Interviewer: The target is a DUF2922 domain-containing protein from Selenomonadales, possibly just one domain of it: MAKTLEMVFKTEADKELSISLAEPRDNLTRSEVESVMNQLIAKNAIASTNGKLAAVADVKIRTTDKTSLL

The starting binder is a nanobody, numbered sequentially rather than by an antibody scheme: QVQLVESGGGLVQAGGSLRLSCVVSGSFSGVVFMGWYRQAPGKQRELVAAILANGIINYVDSVKGRFTISKDNAKKTVYLQMNSLKPEDTADYFCNLIYFGEPPYEVWGQGTQVTVSS

This is the structural model for those sequences.
């Protein structure tokens, strides 16, 4: 199984921005991920067209299975 | 234990170029932020350029069009190409990472001095 961590942020313009990380550690906790996301919010410098990262919106793990038929 | 080692700083004439390197020693997995900061004497440390895990790149306005951040995952290295250097770019330049490791999840390098003479 392939896993992807999706860190979903709200921007200042009230838009969603997702940052994904392939193959996250199996022992990541929601608290740990939110702590890192808050550090990223604190580092989001300088305005863009969508504004800065403003808040945590969601944290997800996506799991993908593939089975070869040949 | 992740460590960051910067190199490539030095003295250069205005209009010149330098390329900074930041080599990541240890695990490179789980990195979500790679950035360059600078601090001139008497000033606060400021973000210069950054790459987020999804490939978003940010620059401070004063360096847009002159500086380019890049990375090489195979070499575990973050670069800052600095062209058209100005005396106001004189500062200590610091590499910074955020990654899923041990708290506080943030790592800084020791810095490399860039001096631009007029």
């Amino acid at each position: 199984m392939a896993k992807t961590l999706e860190m979903v942020f709200k921007t200042e313009a009230d838009k969603e921005l997702s940052i994904s990380l392939a193959e996250p550690r199996d022992n990541l906790t929601r608290s740990e991920v939110e702590s890192v996301m808050n550090q990223l919010i604190a580092k989001n410098a300088i305005a863009s067209t969508n504004g800065k990262l403003a808040a945590v919106a969601d944290v997800k793990i996506r799991t993908t299975d593939k089975t070869s038929l040949l | 234990q992740v460590q960051l080692v910067e190199s490539g700083g030095g003295l250069v004439q205005a209009g010149g170029s330098l390329r900074l390197s930041c080599v990541v020693s240890g695990s490179f997995s789980g990195v979500v932020f790679m950035g360059w900061y600078r601090q001139a004497p008497g000033k606060q440390r400021e973000l210069v350029a950054a790459i987020l895990a999804n490939g978003i790149i940010n620059y401070v306005d004063s360096v847009k069009g002159r500086f380019t951040i890049s990375k090489d995952n195979a070499k575990k290295t973050v670069y800052l190409q600095m062209n058209s250097l100005k005396p106001e770019d004189t500062a200590d330049y610091f590499c910074n990472l955020i990654y899923f490791g041990e708290p506080p999840y943030e790592v800084w390098g020791q810095g490399t001095q860039v001096t631009v003479s007029s």

Where do they meet?

Designer: The site spans a target helix running through E32, V36, L40 and K43, strand residues including L5, M7, I19 and L21, and neighboring loops. The binder approaches with all three CDR loops and some framework. The structures and binding outcomes here are computational predictions, with no measurements behind them.

Interviewer: What does G30->N/N54->D do to the binder?

Designer: It is predicted to bind more tightly and becomes the best design so far. In CDR1, glycine only grazes the target's L21, whereas asparagine rests against L21 and P24 and hydrogen-bonds to the backbone of E23 and R25. In CDR2, D54 keeps the contact with target I19 and adds a hydrogen bond to the S20 backbone. Both plausibly help by pairing with exposed backbone.

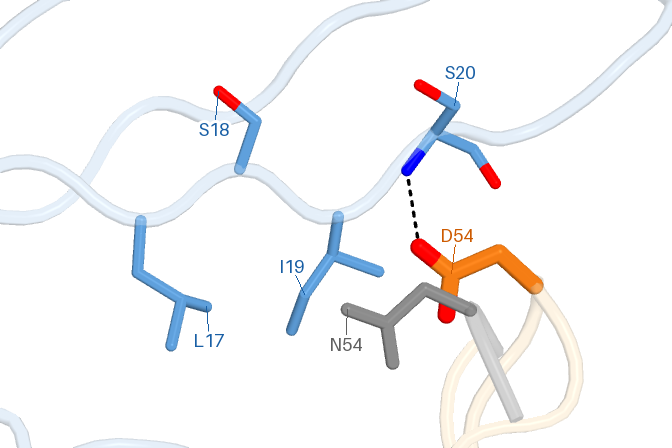
N54->D beside target I19 and S20, with the old side chain gray, the new one orange and target residues blue. These views use one predicted model apiece and draw its polar contacts as dashes; some don't hold up in repeat predictions, and the text doesn't count them.

Interviewer: Building on that, what about Y105->W/E106->R in CDR3?

Designer: The calculation strongly disfavors it. Tryptophan loses tyrosine's hydrogen bond to target E32 and its contact with V36. Arginine replaces a salt bridge to target K43 with a like charge, probably an unwelcome neighbor.

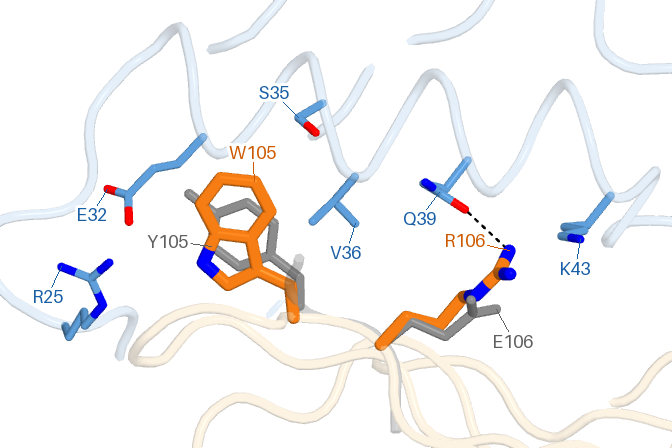
Y105->W/E106->R near target E32, S35, V36 and K43.

Interviewer: And N58->W/F100->V?

Designer: Predicted binding is far weaker. F100, in CDR3, fills a hydrophobic pocket of target L5, M7, L21, L28, V33 and V36, and its backbone hydrogen-bonds to R25. The smaller valine reaches only L5, V33 and V36. In CDR2, W58 keeps asparagine's hydrogen bond to the target's A45 backbone but loses the one to A47.

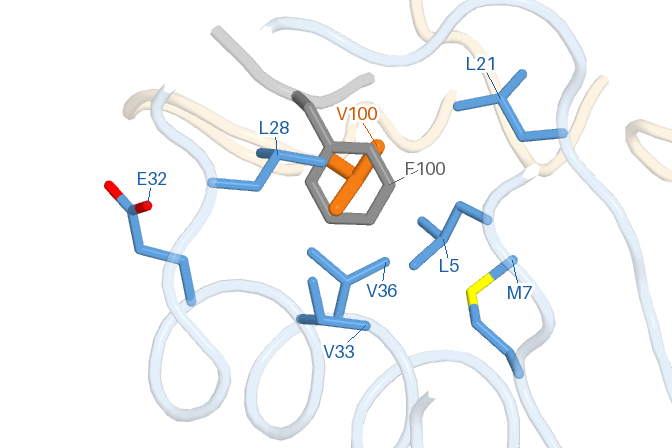
F100->V among target L5, M7, L21, L28, V33 and V36.

Interviewer: How does L52->W/Y105->S fare?

Designer: Predicted binding is about the same, so neither mutation is kept. In CDR2, W52 stays against target I19 and trades I46 for L40 and A45. S105 has no lasting contact, while the binder's E102 picks up target R25 and N27. Gains may offset losses, or Y105 may be dispensable.

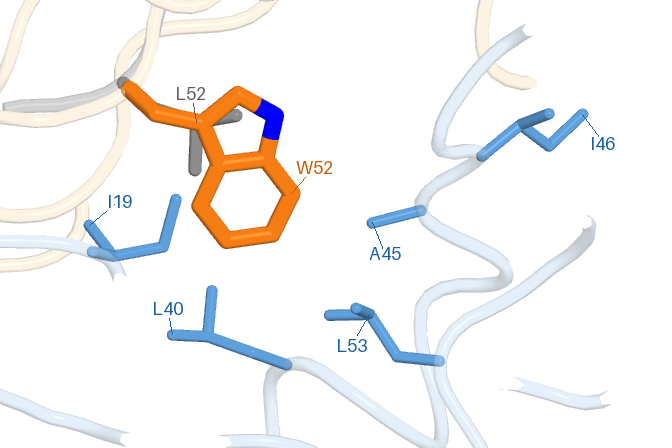
L52->W near target I19, L40, A45 and I46.

Interviewer: What happens with A53->V/F100->S?

Designer: It is heavily disfavored by the calculation. No reliable bound arrangement emerges, so the new contacts are unknown. Small, polar serine seems a poor filler for the pocket, and valine adds bulk where the binder's A53 meets target L21.

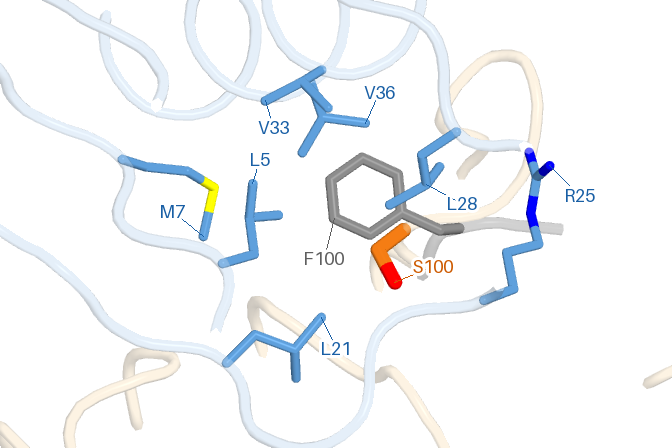
F100->S laid onto the earlier design's pose, near target L5, M7, L21 and V36.

Interviewer: And A53->E/F100->R, at the same positions?

Designer: This design is predicted to bind far more weakly, again without a trustworthy pose. Both mutations put charges where the binder meets hydrophobic side chains, and stripping water from a charge is generally costly.

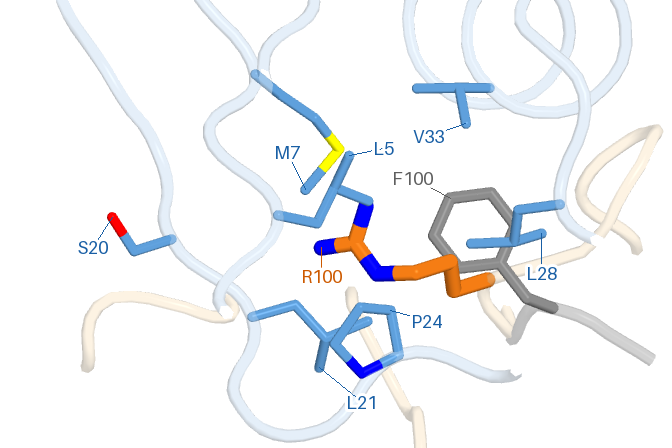
F100->R laid onto the earlier design's pose, near target L5, M7, L21 and V33.

Interviewer: What about A53->M/I56->V in CDR2?

Designer: The calculation disfavors it. Methionine touches target L21 as alanine does, and neither residue at 56 makes steady contact. However, the binder's V32 loses target M7 and V36, and D54 loses I19. The longer side chain may nudge the loops aside.

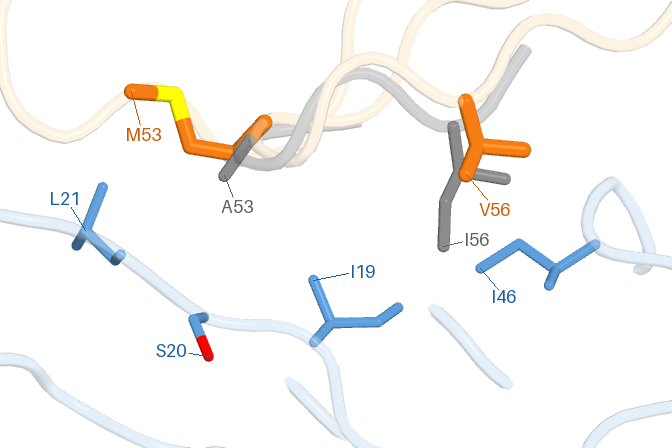
A53->M/I56->V near target I19, S20, L21 and I46.

Interviewer: How about N30->F/F33->W in CDR1?

Designer: Weaker binding is predicted. F30 retains target L21 but loses P24, and its ring cannot make asparagine's hydrogen bonds to E23 and R25. W33 touches the same target residues as phenylalanine, L40, K43 and A45, so its bulk brings no new partner.

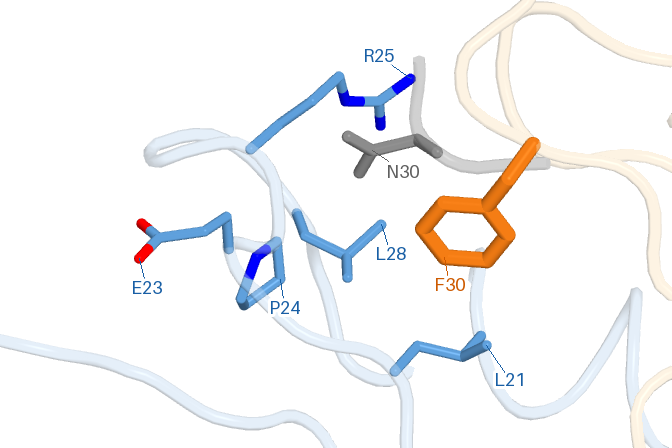
N30->F beside target L21, E23, P24 and R25.

Interviewer: What comes of N96->L/F100->D?

Designer: It is strongly disfavored by the calculation, and its placement is uncertain. Leucine cannot reproduce the hydrogen bond from the binder's N96 to target K43, and aspartate offers a short, charged side chain to an oily pocket.

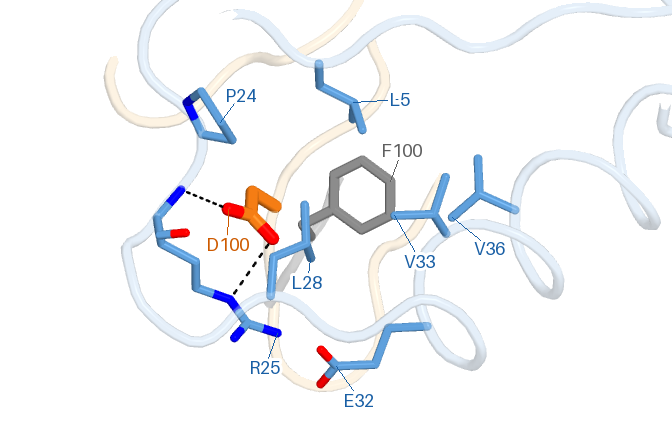
F100->D near target L5, L28, V33 and V36.

Interviewer: And I56->M/F100->M?

Designer: It is predicted to bind more weakly. M100 keeps most of the pocket contacts but loses target M7 and the R25 hydrogen bond, while M56 merely brushes I46. A flexible hydrophobic chain may be a partial substitute for the ring.

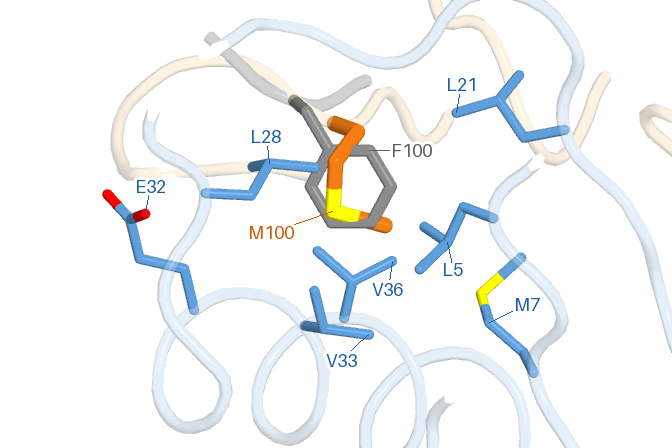
F100->M among target L5, M7, L21, L28, V33 and V36.

Interviewer: What does D54->L/N58->Y do?

Designer: Predicted binding weakens. L54 lies against target S20 without aspartate's hydrogen bond, and Y58 touches A45 without asparagine's bonds to the A45 and A47 backbone. Packing apparently does not make up for those polar contacts.

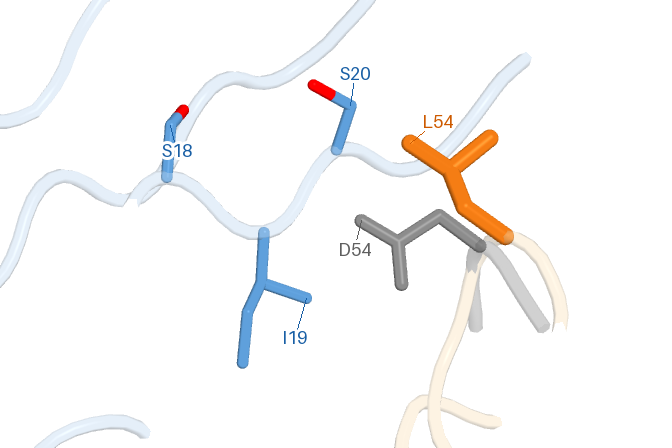
D54->L beside target S18, I19 and S20.

Interviewer: What about N96->Q/F100->V?

Designer: Much weaker binding is predicted. The longer Q96 hardly reaches target K43 and loses the hydrogen bond. V100 again fills only part of the pocket, and the binder's N30 loses its hold on target E23, P24 and R25. Similar outcomes with different partner mutations cast suspicion on the valine.

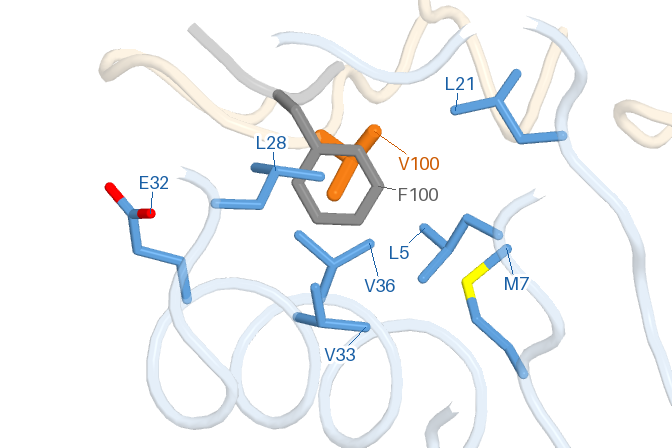
F100->V near target L5, V33 and V36.

Interviewer: How does F33->L/L52->P fare?

Designer: The calculation favors it, making it the best design so far, with N30 and D54 retained. L33 keeps target L40 but gives up K43 and A45. P52 loses target I19 and only skims I46. The binder's I56 gains A47, while D54 loses its S20 hydrogen bond. These mostly lost contacts do not explain the improvement, though proline might stiffen CDR2 usefully.

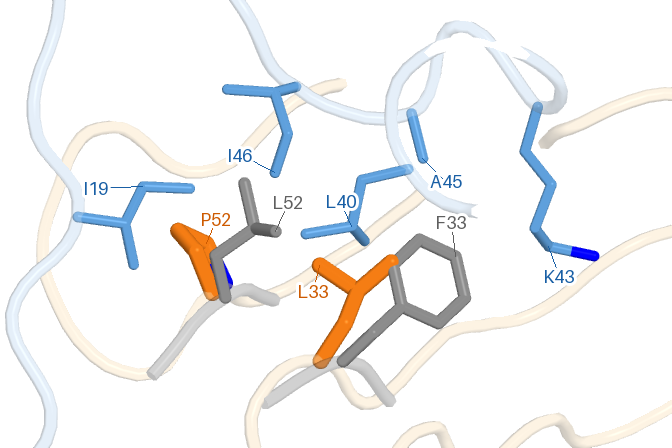
F33->L/L52->P near target I19, L40, K43, A45 and I46.

Interviewer: From there, what about I57->Y/N58->I?

Designer: This design is predicted to bind more weakly. Y57 loses a marginal contact with target A47. I58 touches I46 but cannot make asparagine's hydrogen bond to the A45 backbone. The binder's D54 regains its bond to target S20, apparently without compensating.

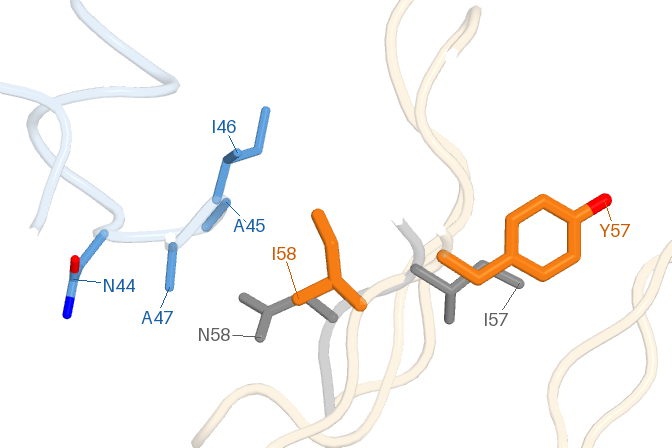
I57->Y/N58->I beside target A45, I46 and A47.

Interviewer: And I57->V/E106->F?

Designer: It is disfavored by the calculation. V57 makes no stable contact. F106 lies against target Q39 and K43, but the salt bridge is gone, suggesting that this lysine prefers an opposite charge to a ring.

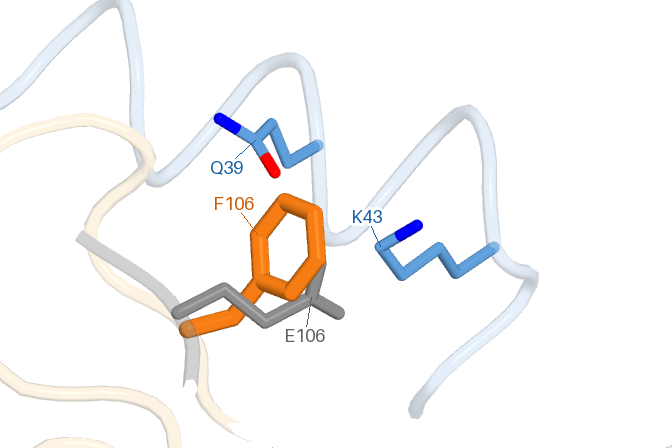
E106->F beside target Q39 and K43.

Interviewer: What happens with L33->E/F100->Y?

Designer: Predicted binding drops sharply. Y100 keeps phenylalanine's contacts and E33 still touches target L40, so the contacts leave this unexplained. A charge against leucine or a hydroxyl in the pocket could be costly, but the two cannot be separated here.

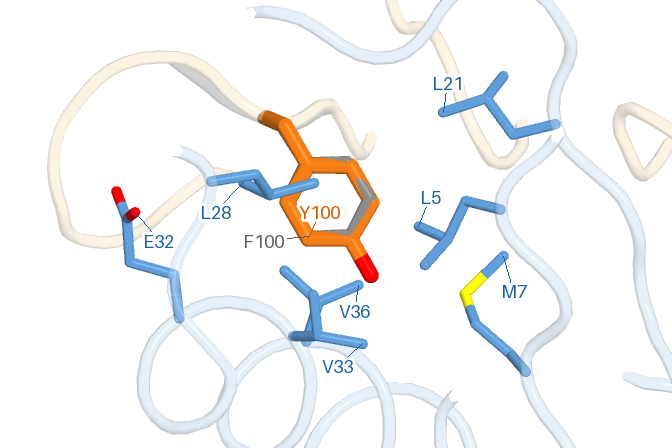
F100->Y among target L5, M7, L21, L28, V33 and V36.

Interviewer: Which design comes out best overall?

Designer: The one carrying G30->N/F33->L/L52->P/N54->D, which has a confidently modeled interface and is predicted to bind far more tightly than the start: QVQLVESGGGLVQAGGSLRLSCVVSGSFSNVVLMGWYRQAPGKQRELVAAIPADGIINYVDSVKGRFTISKDNAKKTVYLQMNSLKPEDTADYFCNLIYFGEPPYEVWGQGTQVTVSS

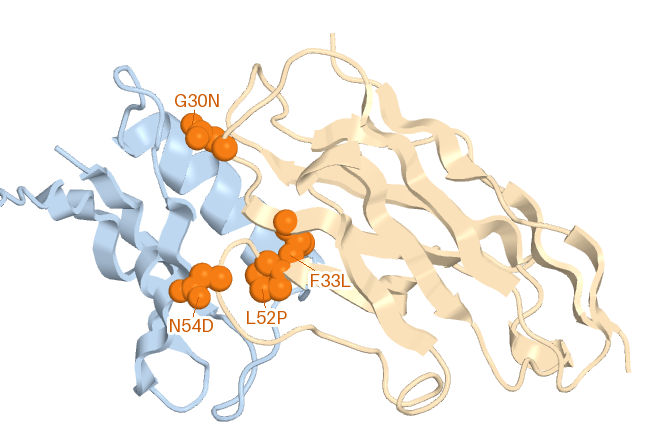
The final complex, with the target pale blue, the binder pale orange and side chains that differ from the start as orange spheres.

Interviewer: So what does this target want from a binder?

Designer: Bearing in mind that every mutation comes paired with another, the predictions favor phenylalanine at binder position 100, filling the hydrophobic pocket, with V32 against target M7 and V36 and L33 against L40. Around that core, they favor asparagines at 30 and 58 to hydrogen-bond with target backbone, and glutamate at 106 to pair with K43. The binder's Y105 bonds to target E32 but may be replaceable. P52 and D54 belong to the favored combination, though their individual roles are unclear.

Designs are disfavored when they put smaller, polar or charged residues at 100, enlarge A53, replace the asparagines at 30, 58 or 96, or remove the negative charge facing the target's K43.